Nanobody design against the copper chaperone PCu(A)C

The target is the copper chaperone PCu(A)C from Simiduia: MILRSGLLLGLLWSSWLSAEMLVSDAWARESVPGTNTSALFATIENTERKATQLVAVVVDGVDKAELHAHNEEGGMMRMRRVTGVSVAGRSSVTLAPGGYHVMLFQLRQPLKAGTELPVEFKFSNGEKVKAVARVLSPADAMPHHNH

The starting nanobody, numbered sequentially along its chain, is: QVQLQESGGGLVQAGGSLRLSCAASGNIFNILLMGWYRQAPGKERELVASIAFFGPTKYADSVKGRFTISRDNAKNTVYLQMNSLKPEDTAVYYCAAARFRDDDIYFGKESSYDYWGQGTQVTVSS

In silico complex, binder last:
């Protein structure tokens, strides 16, 4: 009677699928006419127990993407490049205009509102997550339909 | 190589409103911040408001709730809507712009701004 061998395979499959990085609500700012720069935002969820870092973003049609921090401290607002964005285990981080975000440099074509932008998020644990960012105008750059 | 053209200044009674405009032209492809500084007679130039092309803003405490900065990226123009004006708001208002750089960029720090307009006078009478 070999009725219990399949149970072990099922458990391995479940464990493998339950530990992952997730990306949602990815969007990019419509580029400013006459410029080759924009910004990209998303929500990153770490469903794993162990903290990890977002360390790189690769964007189709963009030669350089950099991670930046934007914060306010003591009445000073600062923007600077960072080497990674930490995401604690069982937690999430929102990349947003007033916080951590992705600067996009050397756009090969202007980003036009209503189009889509393939993106890959690379993590320090070796995981890579593909997403599609919607390109939004300043008026449409809202995560919800609270117009 | 960036030119900033201010408009919209003038004389207004206390409690009134004005809208300033600043159009940027020239080599604008890496402009990160645009904003407004003001200088009253005998005083140091101070930040009024600043805005990044992707949305974040900074206001001086003295103007919060009364002034609104906005940006029309299609026109490369920044606006300052000034409501509930007070005699203390009387100053020359300067448009300023900052390029993106590899070091830290501080929205309120005057040395972050590479380009300046010639200024427009705002006078608020009692």
């Amino acid at each position: 009677m070999i009725l219990r061998s399949g149970l072990l395979l099922g458990l391995l499959w479940s464990s493998w699928l339950s530990a992952e990085m997730l990306v949602s609500d990815a969007w990019a700012r419509e580029s400013v006419p006459g410029t080759n720069t924009s910004a990209l935002f998303a929500t990153i969820e770490n469903t794993e127990r162990k903290a990890t870092q977002l360390v790189a973003v690769v964007v189709d049609g963009v030669d350089k993407a950099e991670l930046h921090a934007h914060n306010e401290e003591g009445g000073m607002m600062r923007m600077r490049r960072v080497t990674g964005v930490s995401v604690a285990g069982r937690s999430s981080v929102t990349l947003a205009p007033g916080g951590y975000h992705v600067m996009l440099f050397q756009l090969r074509q202007p980003l036009k509102a209503g189009t889509e932008l393939p993106v890959e998020f690379k993590f320090s644990n070796g995981e890579k997550v593909k997403a599609v960012a919607r390109v939004l105008s300043p008026a449409d750059a809202m995560p919800h339909h609270n117009h | 190589q960036v030119q900033l053209q201010e408009s919209g200044g003038g004389l207004v009674q206390a409690g009134g409103s004005l809208r300033l405009s600043c159009a940027a032209s020239g080599n604008i492809f890496n402009i990160l911040l645009m904003g407004w500084y003001r200088q009253a007679p005998g005083k140091e130039r101070e930040l009024v408001a600043s805005i990044a092309f992707f949305g974040p803003t900074k206001y001086a405490d003295s103007v919060k709730g009364r002034f609104t900065i906005s940006r029309d990226n299609a026109k490369n123009t920044v606006y300052l809507q000034m409501n509930s004006l007070k005699p203390e708001d009387t100053a020359v208002y300067y448009c300023a712009a900052a390029r993106f750089r590899d070091d830290d960029i501080y929205f309120g720090k005057e040395s972050s701004y590479d380009y300046w307009g010639q200024g427009t006078q705002v006078t608020v009478s009692s």

All structures and effects on binding here are a model's predictions, not measurements.

Round 1 puts tyrosine in place of Phe100 in the binder's CDR3, and binding is predicted to be neither tighter nor looser. Phenylalanine rests against target Met79, Met103 and Phe105. Tyrosine keeps Phe105 but trades the methionines for contact with target His68 and a hydrogen bond to Glu66, apparently an even exchange. The starting design remains the template, the best design so far, on which each round builds.

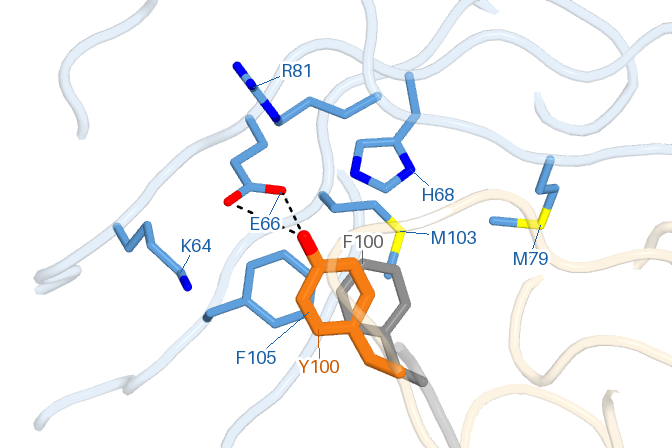
Tyrosine in place of Phe100 near target Glu66, His68 and Phe105, with the old side chain gray, the new one orange and target residues blue. Each close-up shows one of several predicted models, with close polar atoms joined by dashes; the description keeps to bonds found in a majority of the models.

Round 2 tries glutamine in place of Ile105 and threonine in place of Phe107, both in CDR3. Versus the template, predicted binding is far worse. The original residues pair their backbones with target strand residues Met79 and Met77, and the ring lies against target His70 and Met77. The variant cannot be placed reliably, so its contacts are unknown. Hydrophobic side chains may support the pairing, but neither mutation is isolated, and both are dropped.

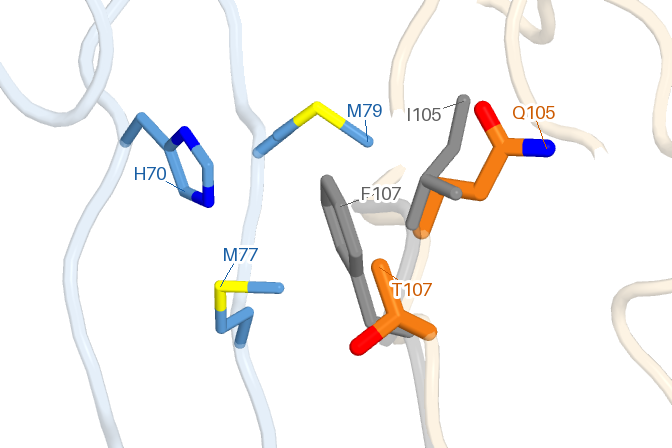
Glutamine in place of Ile105 and threonine in place of Phe107, with target His70, Met77 and Met79.

Round 3 introduces asparagine in place of Gly108 in CDR3, and the binder is now expected to bind far more readily. Glycine makes no lasting contact. Asparagine hydrogen bonds to the backbone of target Gly75 and Met77 and leans on Met76. Its amide plausibly extends the grip that the preceding binder residues have on this strand. This design becomes the template.

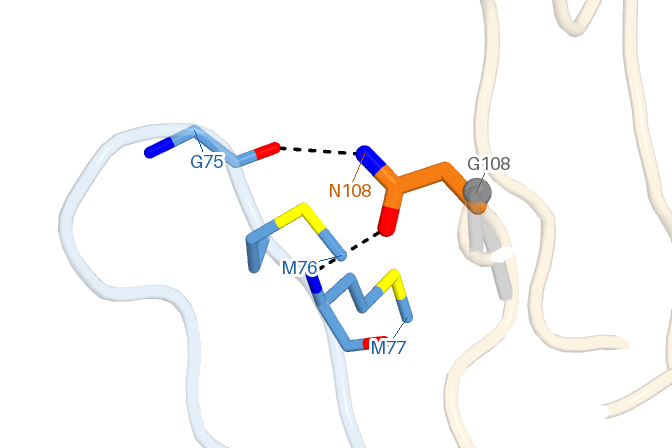
Asparagine in place of Gly108, with target Gly75, Met76 and Met77.

In round 4, with tyrosine in place of both Asn30 in CDR1 and Phe53 in CDR2, the modelled interaction loses a great deal of strength. Binder position 30 gains contact with target Thr37, and binder Tyr106 gains a hydrogen bond to target Arg78. But where Phe53 nestles among target Val32, Thr37, Ser38 and Met103, tyrosine only grazes target Arg29. That patch may have no room for a hydroxyl, although the two mutations cannot be separated. Neither is kept.

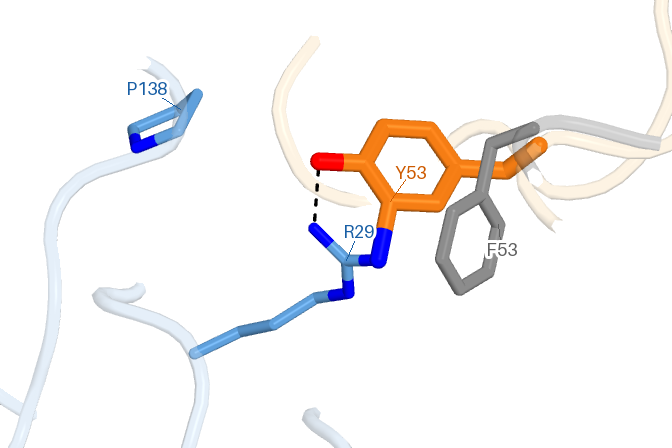
Tyrosine in place of Phe53, with target Arg29 and Pro138 and the old binder laid onto the new pose.

Round 5, leucine in place of Ile28 in CDR1, is predicted to make a looser binder. Isoleucine brushes target Pro33 and Thr35, while leucine brushes Gly34 and Thr35. Binder Phe29 and Asn76 even gain contacts with that loop, so the contacts do not explain the loss. The template stays.

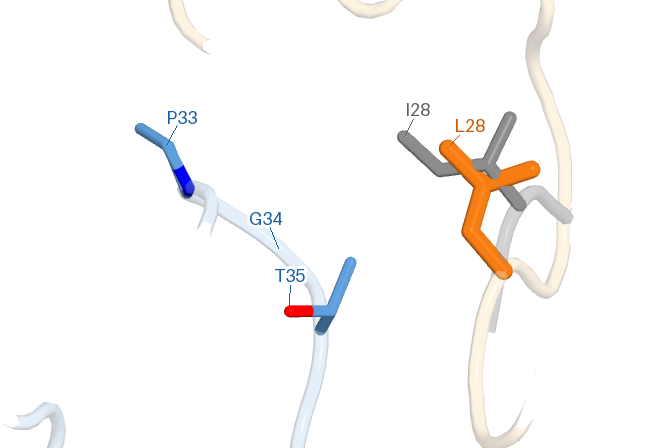
Leucine in place of Ile28, with target Pro33, Gly34 and Thr35.

Round 6 tests asparagine in place of Phe29 in CDR1, and predicted binding is better than the template's. The ring simply lies against target Thr35 and Asn36. Asparagine keeps the Thr35 contact and hydrogen bonds to both the backbone and side chain of Asn36, suggesting that an amide suits this polar loop. The mutation joins the template.

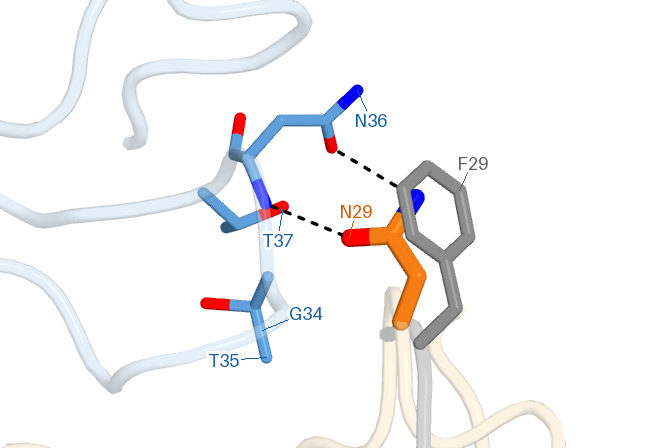
Asparagine in place of Phe29, with target Gly34 through Thr37.

Round 7 sets isoleucine in place of Leu32 in CDR1, and the binder is expected to bind less readily. Either residue touches target Met79, but the neighbors shift. Binder Phe54 and Phe100 lose target Met103, Phe100 also leaves Met79, and binder Asp102 approaches the like-charged target Glu66. Branching closer to the backbone may disturb the surrounding packing, despite some new contacts. Leucine stays.

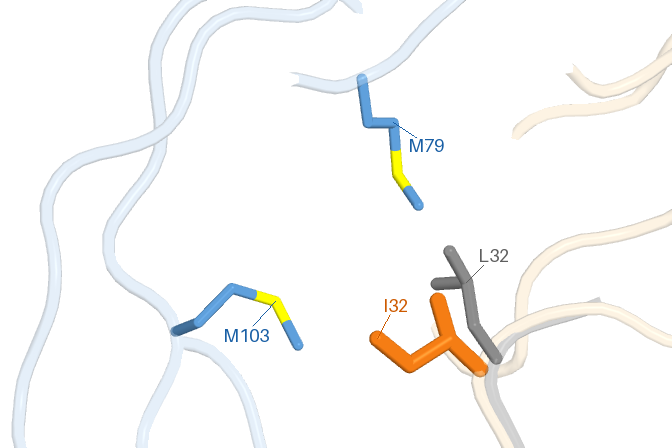
Isoleucine in place of Leu32, with target Met79 and Met103.

Round 8 returns to tyrosine in place of Phe100, and the computed interaction keeps about the strength of the template. Tyrosine again bonds to target Glu66 and meets His68, while giving up target Thr37, Met79 and Met103. The polar gain seems only to offset the lost packing, and the mutation is not adopted.

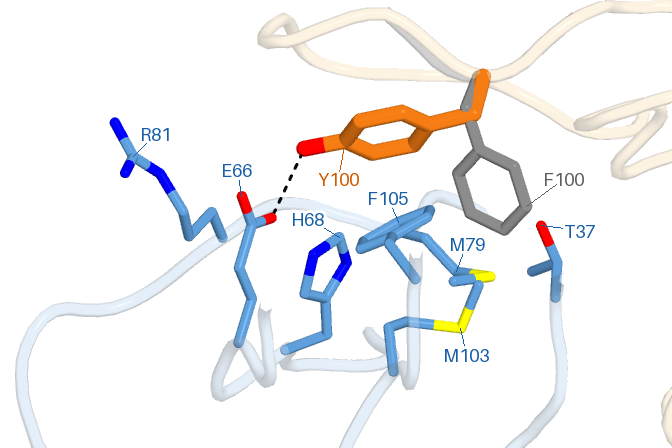
Tyrosine in place of Phe100, with target Thr37, Glu66, His68, Met79 and Met103.

Round 9 combines tyrosine in place of Phe100 with leucine in place of Ile105, giving a binder predicted to be tighter. Tyrosine bonds to target Glu66 as before. Leucine retains isoleucine's backbone hydrogen bond to target Met79 and adds packing against it. In CDR1, Asn30, Leu32 and Leu33 pick up target Phe105, Met103 and Met79 respectively, although binder Asn29 loses its bond to the side chain of target Asn36. Since tyrosine alone is neutral, leucine appears to make the difference, but whether it needs the tyrosine is untested. Both enter the template.

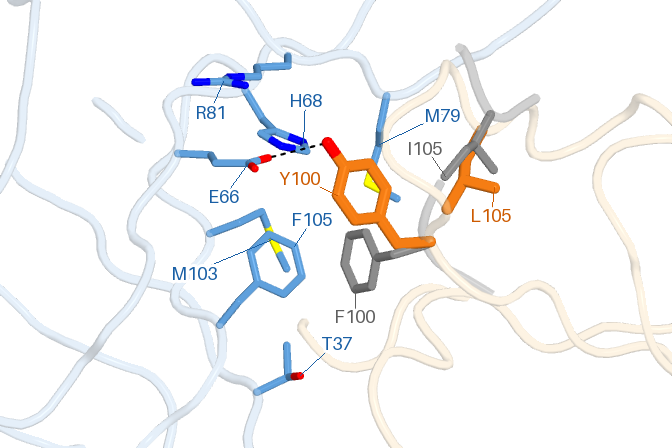
Tyrosine in place of Phe100 and leucine in place of Ile105, with target Glu66, His68, Met79 and Phe105.

Round 10 puts glutamate in place of Asp103 in CDR3, and the variant is predicted to bind about as well as the template. Neither residue holds a contact with the target and the charge is unchanged, which probably explains the indifference. Aspartate stays.

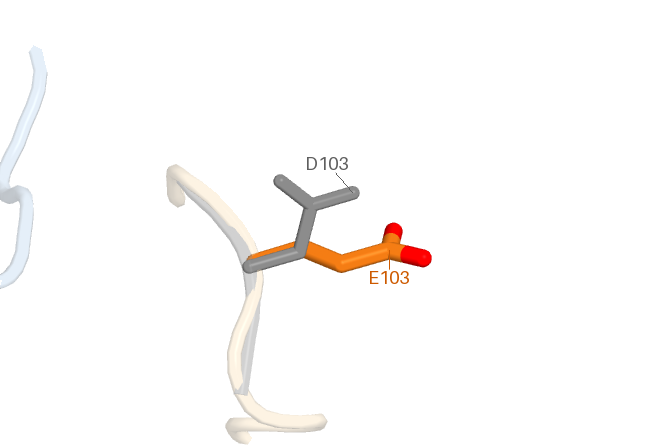
Glutamate in place of Asp103, with no target residue near enough to draw.

Round 11 brings histidine in place of Tyr100, and the binder is expected to engage the target less readily. Histidine still bonds to target Glu66 and touches Phe105, but loses the packing against target Glu66 and His68. Elsewhere, the salt bridge from binder Asp102 to target Lys64 disappears. The hydrogen bond seems insufficient without the larger ring, and tyrosine stays.

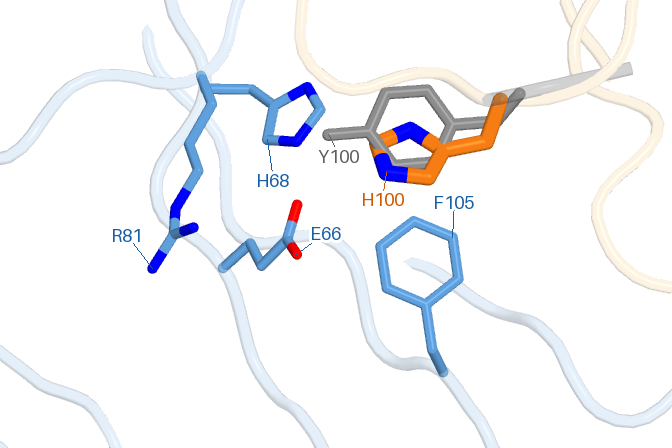
Histidine in place of Tyr100, with target Glu66, His68, Arg81 and Phe105.

In round 12, with tyrosine in place of both Phe54 in CDR2 and Leu105 in CDR3, the modelled interaction weakens. Tyr54 bonds to target His70 but gives up target Ala39 and Phe41, along with the backbone hydrogen bond to Arg29. Tyr105 keeps its backbone pairing with target Met79 but lacks leucine's packing. Either loss of hydrophobic contact could be responsible, and the template stands.

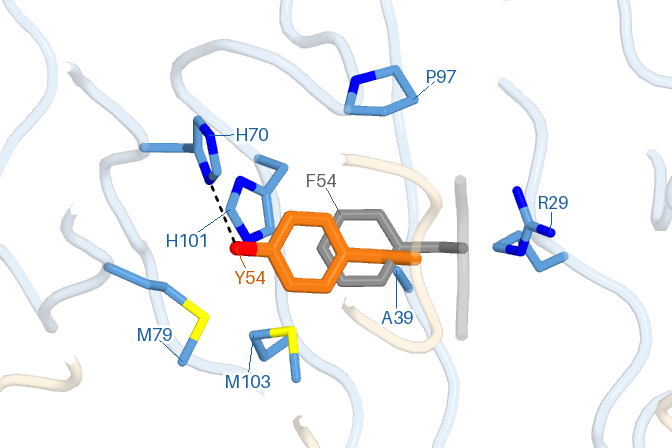
Tyrosine in place of Phe54, with target Arg29, Ala39, His70, Pro97 and His101.

Round 13 pairs leucine in place of Ile28 with isoleucine in place of Leu32, and predicted binding is neither tighter nor looser. Binder position 28 eases away from target Thr35 and position 32 loses target Met103, while binder Asn30 and Asn76 gain hydrogen bonds to target Thr37 and Pro33. Each mutation alone fares worse on an earlier template, and the contacts do not clearly explain why the pair is tolerated here. Neither is carried forward.

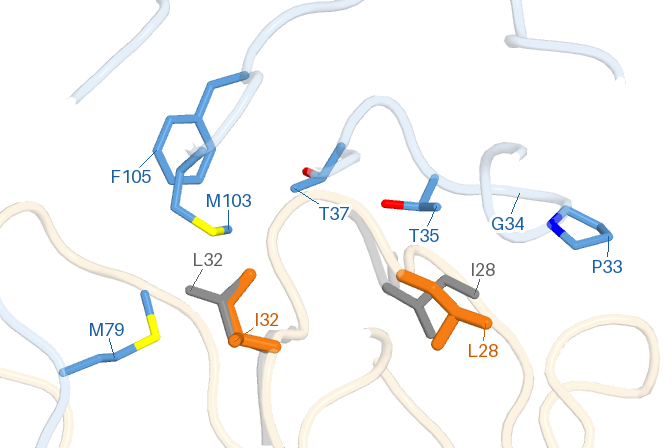
Leucine in place of Ile28 and isoleucine in place of Leu32, with target Pro33, Thr35, Met79 and Met103.

Round 14 tries serine in place of Lys58 in CDR2. Versus the template, it is predicted to bind far worse. Both residues touch target Met77, but short, uncharged serine cannot replace lysine's salt bridge to target Glu72. CDR3 also loses polar links to target Lys64 and Arg78, so the charge pair may help seat the whole binder. Lysine stays.

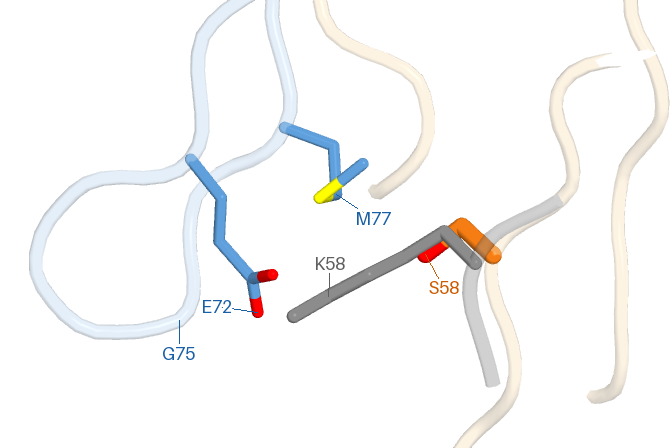
Serine in place of Lys58, with target Glu72, Gly75 and Met77.

Round 15 introduces arginine in place of Pro56 in CDR2, and the binder is expected to bind far less readily. Proline fits against target His70, Pro97 and Gly98. Arginine reaches target Met77 and bonds to the Gly98 backbone but leaves Pro97, while binder Phe53 and Phe54 lose target Thr37 and Phe41 respectively. Proline's rigidity probably holds these rings in position. The template is unchanged.

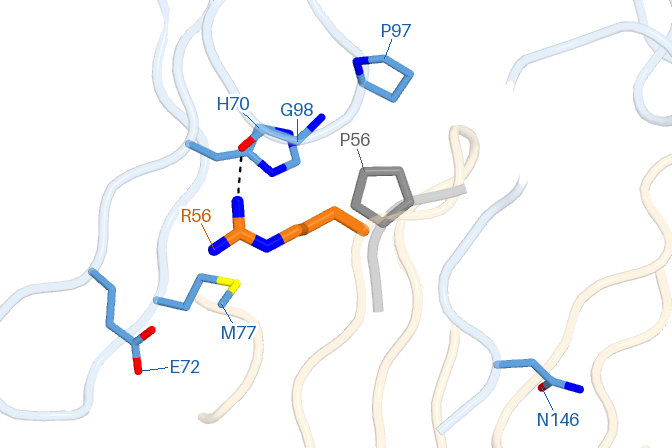
Arginine in place of Pro56, with target His70, Met77, Pro97 and Gly98.

In round 16, with methionine in place of Tyr100, the computed interaction loses strength against the template. Methionine retains only target Phe105, with no bond to Glu66 or contact with His68, and binder Asn30 and Leu32 also shed contacts. A flexible nonpolar chain seems a poor match for this partly polar site. Tyrosine is retained.

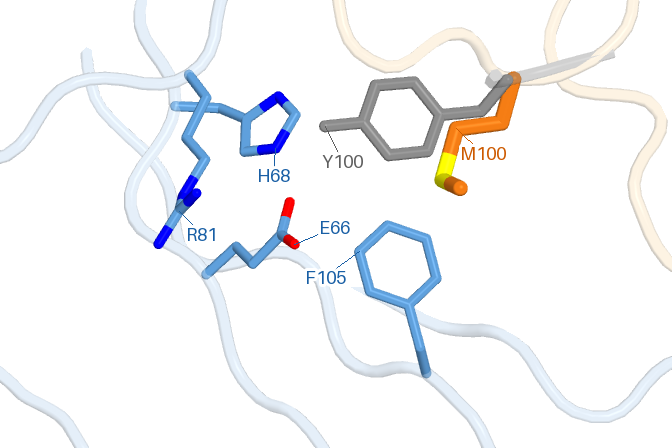
Methionine in place of Tyr100, with target Glu66, His68, Arg81 and Phe105.

Round 17, serine in place of Gly55 in CDR2 with proline in place of Phe107 in CDR3, is predicted to make a far looser binder. Serine adds contact with target His70. Proline still touches target Met77, but it has no amide hydrogen to donate, and both the backbone pairing and the ring's contacts with target His70 and Met79 vanish. That is a plausible cause, though serine may contribute, since the CDR2 backbone hydrogen bonds also rearrange. Both are dropped.

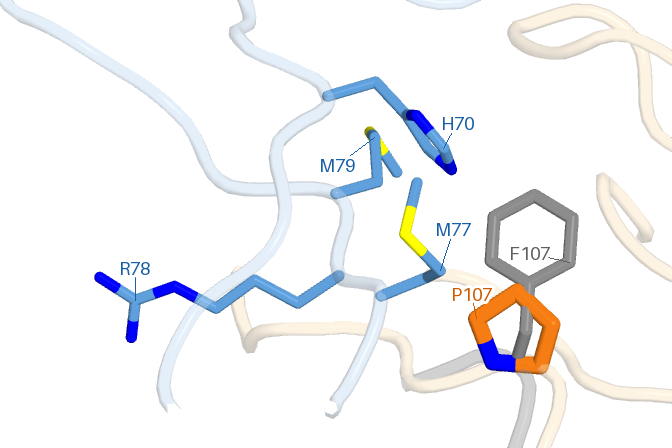
Proline in place of Phe107, with target His70, Met77, Arg78 and Met79.

The best design overall is the round 9 template, with asparagine in place of both Phe29 and Gly108, tyrosine in place of Phe100 and leucine in place of Ile105. Its interface is modelled with confidence, and it is predicted to bind far better than the start.

Its sequence is: QVQLQESGGGLVQAGGSLRLSCAASGNINNILLMGWYRQAPGKERELVASIAFFGPTKYADSVKGRFTISRDNAKNTVYLQMNSLKPEDTAVYYCAAARYRDDDLYFNKESSYDYWGQGTQVTVSS

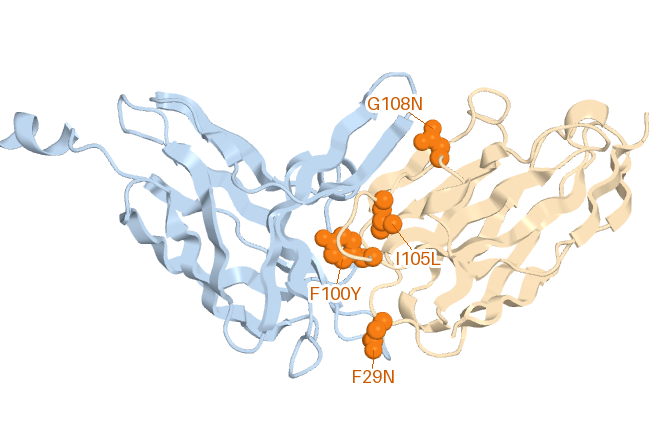
The whole final complex, with the target pale blue, the binder pale orange and side chains that differ from the start as orange spheres.

The predictions favor a binder whose CDR3 follows the target from Gly75 to Met79, with backbone pairing from binder Leu105 and Phe107 and side-chain hydrogen bonds from Asn108. Binder position 100 prefers a large aromatic ring: tyrosine ties with phenylalanine and outperforms histidine and methionine. In CDR2, they favor phenylalanines at 53 and 54 for hydrophobic packing, proline at 56, and lysine at 58 opposite target Glu72. In CDR1, they favor asparagine at 29 facing target Asn36, and show no gain from changing Ile28 or Leu32.

The predictions argue against serine at binder position 58 and arginine at 56. On the less certain evidence of paired mutations, they also discourage adding hydroxyls to the CDR2 rings or putting polar residues or proline where CDR3 pairs with the target strand.